# Shaping a minibinder against a tail assembly chaperone

We start with a 73-residue minibinder that lays three helices and a loop against a mostly helical target, a tail assembly chaperone from an unclassified Comamonas.

The target sequence, possibly a single domain: MAIKLGNRPETFAQRTVTFPMPDGTTGKIKYKGVYRTRTDFGEMLDQMNADKEDGPAVDEKTRWEQLFSQGSESNGRFLVAAIKTWDAEIELDVESLTQFSDELPGGAAALLEDYRQICLNGRLGN

The starting binder: GMDKERFKEAIEKLKEFRDKGDEEAFDEFVEIMKELAEDDPEMDPYLRFVAENPFAFYHVVKLLVKVLELELN

Co-folded model of the target and the binder:
Amino acid sequence: MAIKLGNRPETFAQRTVTFPMPDGTTGKIKYKGVYRTRTDFGEMLDQMNADKEDGPAVDEKTRWEQLFSQGSESNGRFLVAAIKTWDAEIELDVESLTQFSDELPGGAAALLEDYRQICLNGRLGN
Amino acid sequence: GMDKERFKEAIEKLKEFRDKGDEEAFDEFVEIMKELAEDDPEMDPYLRFVAENPFAFYHVVKLLVKVLELELN
């Protein structure tokens, strides 16, 4: 079998992530991530950070609410760009994935970490 | 209590990621925060959530740094 360059599939192979659910069970999602090389991934991150507003200064009284709210939106935008298809019954749009990230932050974190590892390090093991 | 010198180190690694895009620095932040959470069973629950789910904040690092600096005292 010869190794060849220039093969740019639409997606990486299917992956499975697991994460804790609020009811104590294990959540499980199968997804296919958008194929990105390490350079493509860097460009994706640069585009996501272009024109990004940091918002007002941190308010000590609401700092955690600010962090979690802005984190959920940013995760939603990331996941829309990263996921081509998945088996969750949730639409792949920014509003839906922001809600997903807010309600199931462990799931958002697991997907983000898994996709990052594939893009940066080529690690496809479970 | 929490080891404040180690926590400062975690924040400095996170700043390296913020300023330079150093992915290895982010990985070091993750490992230090995990260590801090394991060593402090009475850690503030919101801070513990960050330590256990650091990738949930991967894209809001500027805000995360500000919040963590407030926790340092």

In the middle of the interface, the binder's loop from F55 to V60 spreads across several target helices. On one side, binder helix 2 pairs E23 and D27 with target R116. On the other, binder helices 3 and 4 cover a hydrophobic patch formed by target W64, L67 and F68.

All the structures and binding outcomes here are computed, not measured, and may be mistaken. Each step changes the best binder so far, which we call the template.

## 1. E23Q and F49E

Following E23Q and F49E, the complex shows improved predicted binding. In helix 2, glutamine trades the salt bridge to target R116 for a hydrogen bond, keeping its backbone bond there and its contact with target L120. In helix 3, glutamate still touches target F68 but leaves P105. These contacts don't explain the gain, and we can't credit either change alone. Both enter the template.

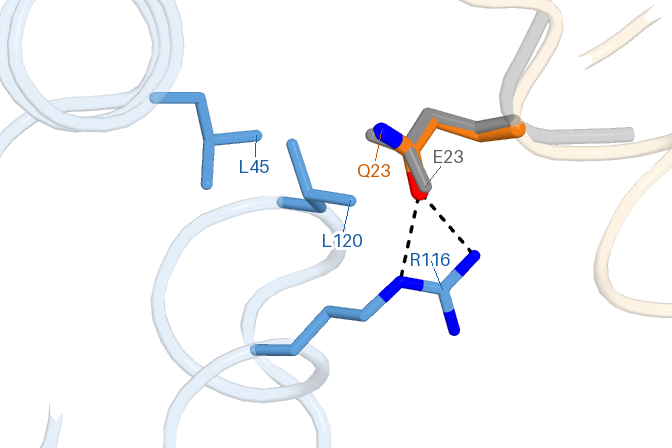
E23Q beside target L45, R116 and L120, with the old side chain gray, the new one orange and target residues blue. Dashes in these pictures mark polar contacts in a single prediction; some don't hold up in repeat predictions, and the text doesn't count them.

## 2. Q23F and K62R

Following Q23F and K62R, the complex is predicted to be less stable. Phenylalanine reaches target L45 but has no side-chain hydrogen bond to offer R116. In helix 4, the template's K62 bonds to the backbone of target K52 and E53, which arginine only grazes. Binder H59 also loses target M48. The lost polar contacts may outweigh the new packing, and we keep the template.

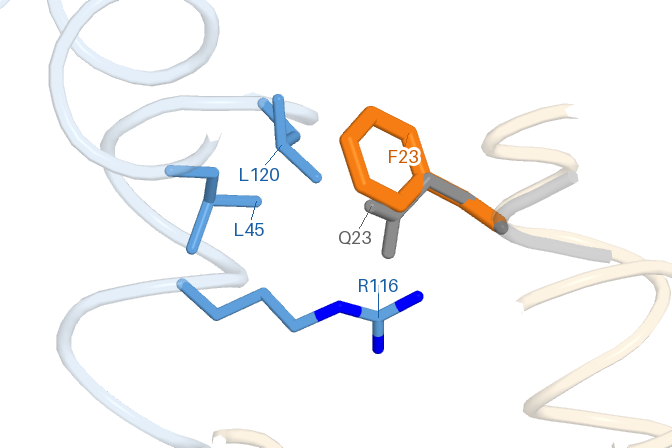
Q23F with target L45, R116 and L120.

## 3. Y58Q and K62Y

If we make Y58Q and K62Y, we expect binding to be compromised. The loop's Y58 rests against target L45, L112 and R116, whereas glutamine hardly reaches even R116. Tyrosine at 62 lies along target D51 to E53, with a backbone bond to D51 replacing lysine's bonds. Binder Q23 and F55 lose contacts too. The missing ring at 58 is a plausible cause, and neither change stays.

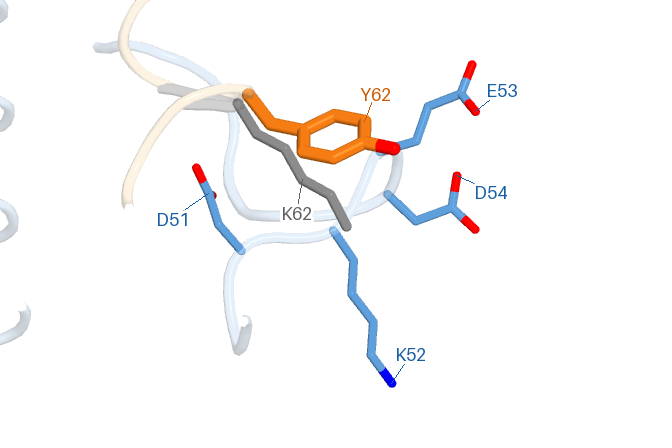
K62Y with target D51, K52, E53 and D54.

## 4. Y46E

On this prediction, Y46E makes binding essentially no different. Glutamate in helix 3 touches target W64 and F68, just as tyrosine does, which suggests that this position can manage without a ring. The template keeps its tyrosine.

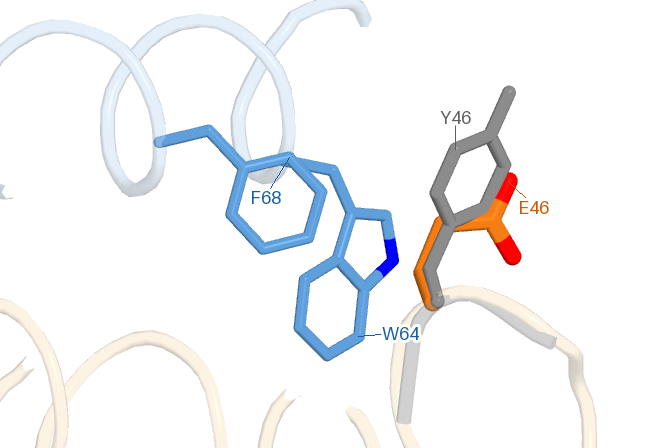
Y46E with target W64 and F68.

## 5. F55Y

Following F55Y, the modelled complex shows impaired binding. Either ring at this loop position sits against target A109, L112, E113 and R116, so the contacts give no explanation. Perhaps the added hydroxyl is costly to take out of water. Phenylalanine stays.

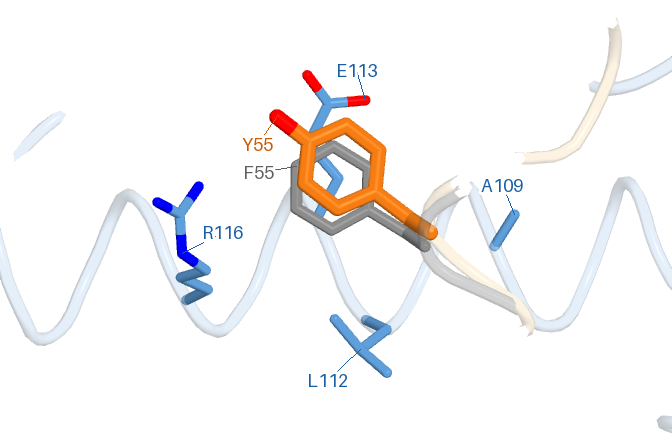
F55Y with target A109, L112, E113 and R116.

## 6. Y46E and V67I

Following Y46E and V67I, the complex is computed to be more stable. Position 46 keeps its partners. In helix 4, isoleucine retains valine's contacts with target R63, W64 and L67 and, being one carbon larger, also reaches V58 in the target's loop. Since Y46E alone makes little difference, that fuller packing is the likely source of the gain. We carry both changes forward.

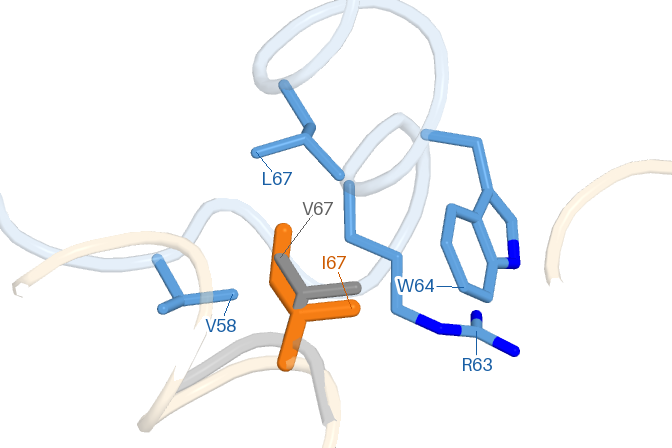
V67I with target V58, R63, W64 and L67.

## 7. A56N and L63N

With A56N and L63N in place, binding is expected to suffer. In the loop, N56 hydrogen-bonds to target N75 and the backbone of P105 and A109. But in helix 4, leucine's packing against target P56, Q66, L67 and Q70 gives way to a contact with V58 and a hydrogen bond to Q70. Binder K62 also loses some hold on the target loop. The new bonds apparently don't repay these losses, so the template stands.

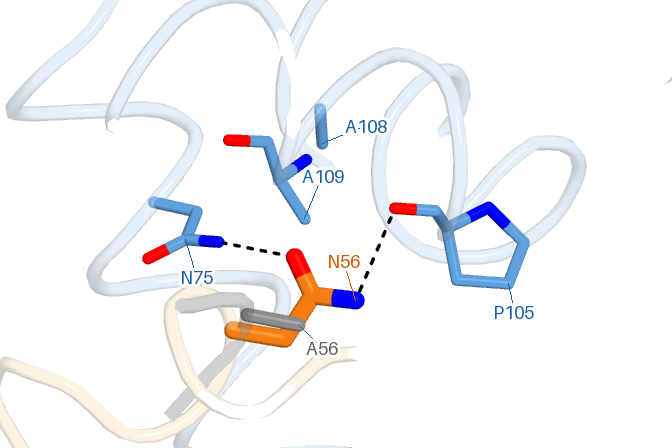
A56N with target N75, P105, A108 and A109.

## 8. F55Y

On this prediction, F55Y makes the current template's binding weaker. This time tyrosine adds a hydrogen bond to target R116 while keeping the same neighbours, yet the result matches step 5. A hydrogen bond doesn't necessarily pay for the water a polar group gives up, and that may apply here. We keep F55.

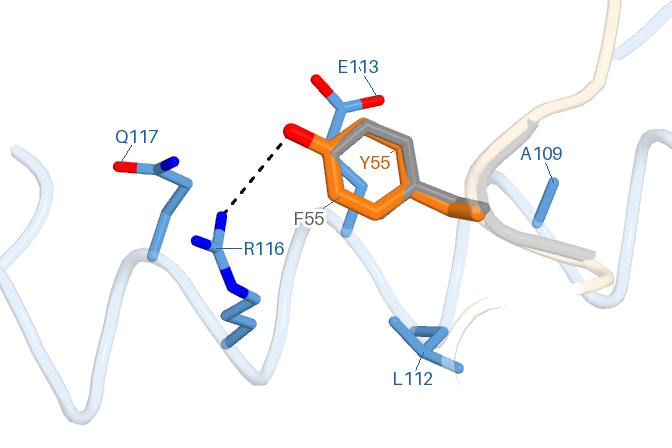
F55Y with target A109, L112, E113, R116 and Q117.

## 9. E46R and F55W

Following E46R and F55W, the complex shows severely impaired predicted binding. Arginine still lies against target W64 and F68, but tryptophan, despite its size, loses target L112. Binder I67 slips off target V58, although binder E71 gains a hydrogen bond to target W64. The larger ring may fit poorly, or the charge reversal may hurt; this step can't separate them. Neither is kept.

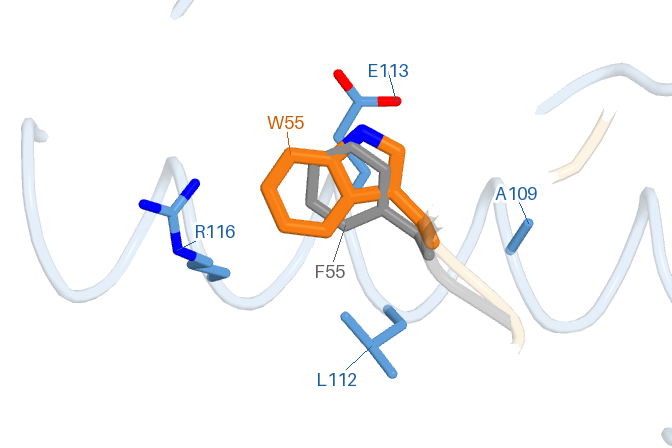
F55W with target A109, L112, E113 and R116.

## 10. F57K

Following F57K, the complex is predicted to be far less stable. The loop's F57 covers target L67 and F68. With lysine, no reliable bound arrangement emerges, so we have no new contacts to read. A charged side chain is presumably a poor substitute for a ring on this hydrophobic patch. F57 remains.

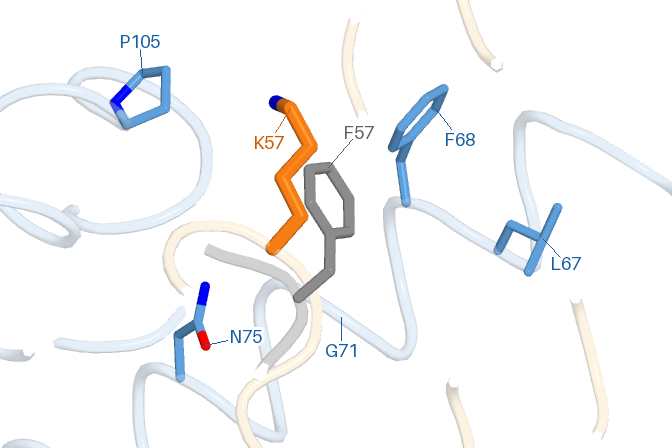
F57K with target L67, F68, G71, N75 and P105.

## 11. E46R and E71D

If we make E46R and E71D, binding is expected to be compromised. In helix 4, aspartate preserves the salt bridge to target R63 but, being shorter, loses W64. Arginine at 46 keeps its aromatic neighbours, while binder I67 loses target V58, as it does in step 9. That shared loss casts suspicion on arginine, though we never see it alone. The template is unchanged.

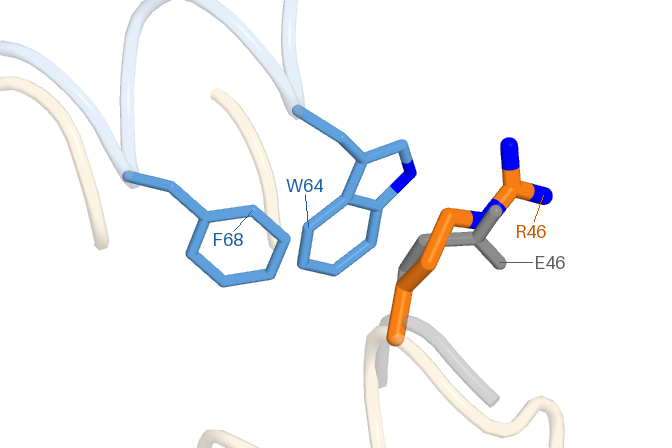
E46R with target W64 and F68.

## 12. F55V and F57V

On this prediction, F55V and F57V together make binding weaker. Both loop positions remain hydrophobic, but V55 no longer reaches target R116, and V57 misses target F68. Binder Q23 and Y58 each lose a hydrogen bond to target R116 as well. A few contacts appear elsewhere, but they seem not to replace the reach of the rings. Both phenylalanines stay.

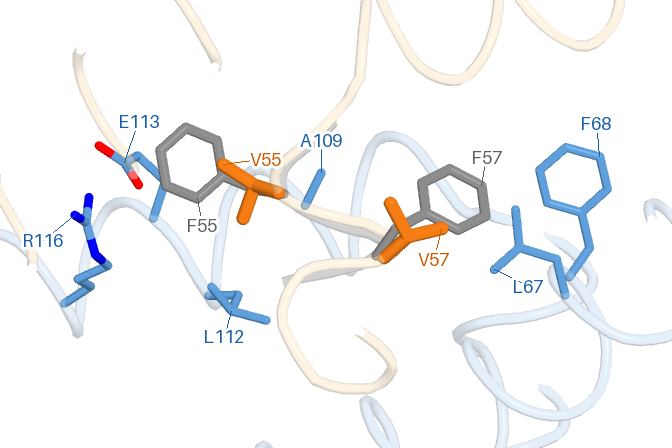
F55V and F57V with target L67, F68, A109, L112, E113 and R116.

## 13. H59L

Following H59L, the modelled complex shows improved binding. Histidine in the loop touches target M48 and F78; leucine keeps F78 and exchanges M48 for S74. Nearby, binder Y58 gains contact with target L45, and binder K62 bonds to the backbone of target K52. A nonpolar side chain probably suits this largely hydrophobic spot and may help its neighbours settle. L59 joins the template.

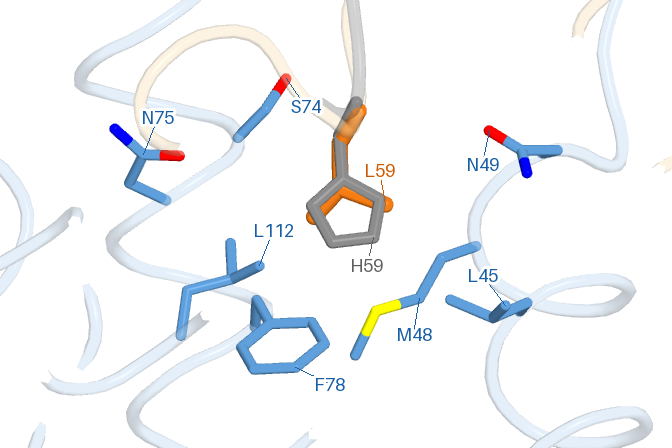
H59L with target L45, M48, N49, S74, N75, F78 and L112.

## 14. E46Q and E49Q

Following E46Q and E49Q, the complex is predicted to be about equally stable. Both glutamines still touch target F68, and the one at 46 keeps target W64. Negative charge therefore seems dispensable on this part of helix 3, which makes sense opposite uncharged rings. The template retains its glutamates.

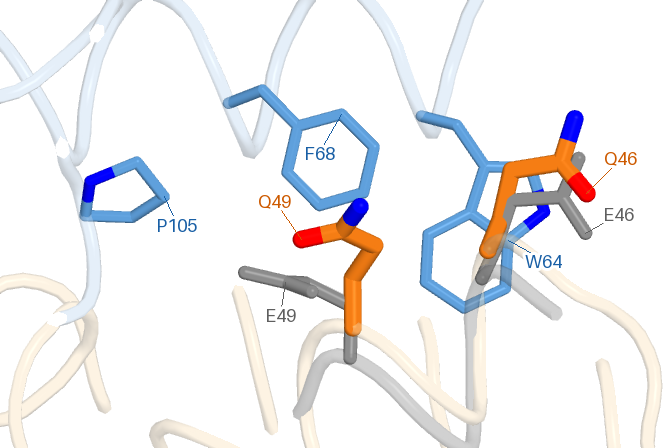
E46Q and E49Q with target W64, F68 and P105.

## 15. L59P and L63K

With L59P and L63K in place, we expect binding to be badly compromised. Proline keeps target S74 and F78 and adds L112, but it may constrain the binder's loop. Lysine holds target L67 and Q70 while losing P56 and Q66, and brings charge to a hydrophobic contact. Binder K62 loses its bonds to the target backbone, and binder F55 loses target L112. Either change could be responsible, and we keep neither.

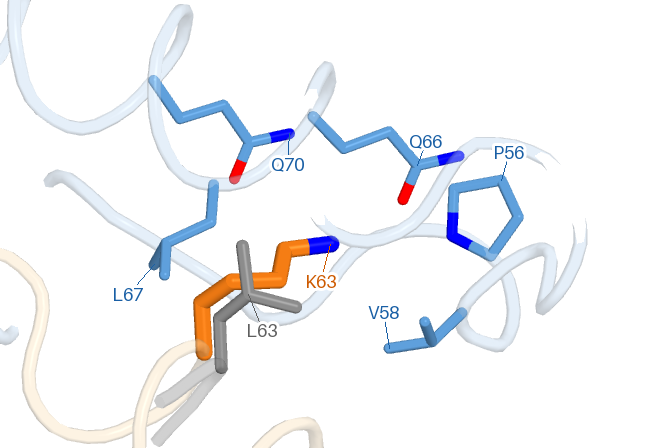
L63K with target P56, V58, Q66, L67 and Q70.

## 16. L59G and L63Q

On this prediction, L59G and L63Q make binding weaker. Glycine forms a backbone bond to target K52 but has no side chain to cover S74 and F78. Glutamine touches target G55 and bonds to the backbone of P56, leaving the target helix at Q66, L67 and Q70. Binder K62 and K66 each lose a bond to the target loop. Again, polar contacts seem a poor trade for leucine's packing, and both leucines stay.

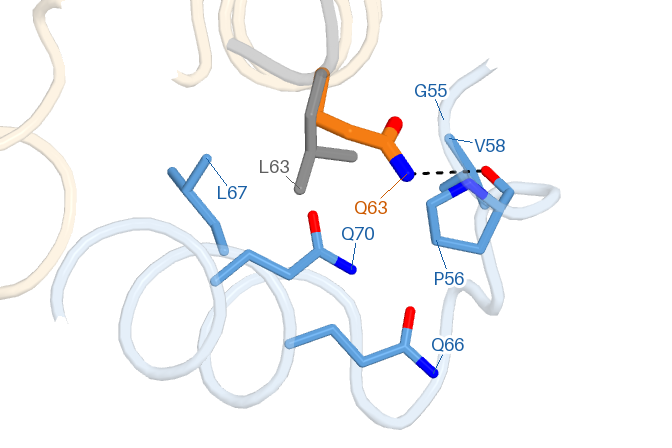
L63Q with target G55, P56, V58, Q66, L67 and Q70.

## 17. L70F

Following L70F, the complex shows greatly impaired predicted binding. Leucine, near the end of helix 4, rests on target E60, while phenylalanine finds no lasting partner and the binder shifts. Far from the change, binder Q23 and Y58 lose hydrogen bonds to target R116, and binder E49 leaves target F68. The ring may be too bulky for the original arrangement. We keep L70.

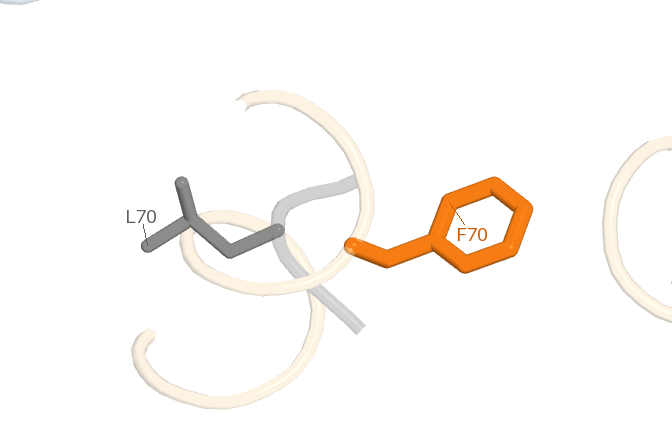
L70F, with the old binder superimposed on the new pose.

## What this target wants

The best design carries E23Q, Y46E, F49E, H59L and V67I. It is predicted to bind far better than the starting design, and its interface is modelled with confidence.

Its sequence: GMDKERFKEAIEKLKEFRDKGDQEAFDEFVEIMKELAEDDPEMDPELREVAENPFAFYLVVKLLVKILELELN

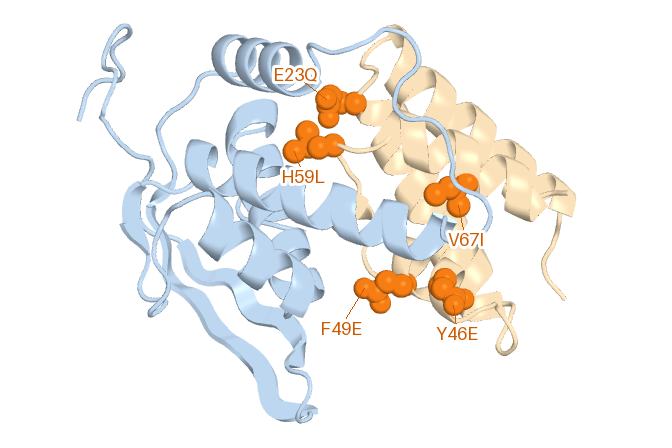
The whole final complex, with the target pale blue, the binder pale orange and side chains that differ from the start as orange spheres.

The predictions favor a hydrophobic binder loop: phenylalanine at 55 against target A109 and L112, phenylalanine at 57 on target L67 and F68, tyrosine at 58 among target L45, L112 and R116, and leucine at 59 on target F78. Along helix 4 they favor aliphatic side chains, with binder L63 and I67 bridging the target's loop and helix, and binder L70 on target E60. The evidence for 58 and 63 comes only from paired changes.

Polar contacts frame this core in the favored design. Binder Q23 and D27 hold target R116, binder K62 and K66 bond to the backbone of the target loop, and binder E71 pairs with target R63. Binder positions 46 and 49 are more forgiving, taking glutamate or glutamine about equally well.

The predictions argue against a hydroxyl at binder position 55, lysine at 57 and phenylalanine at 70. Less directly, they discourage resizing the loop's rings, proline or glycine at 59, polar side chains at 63 and arginine at 46. Above all, they favor keeping well-fitted hydrophobic packing over trading it for extra hydrogen bonds.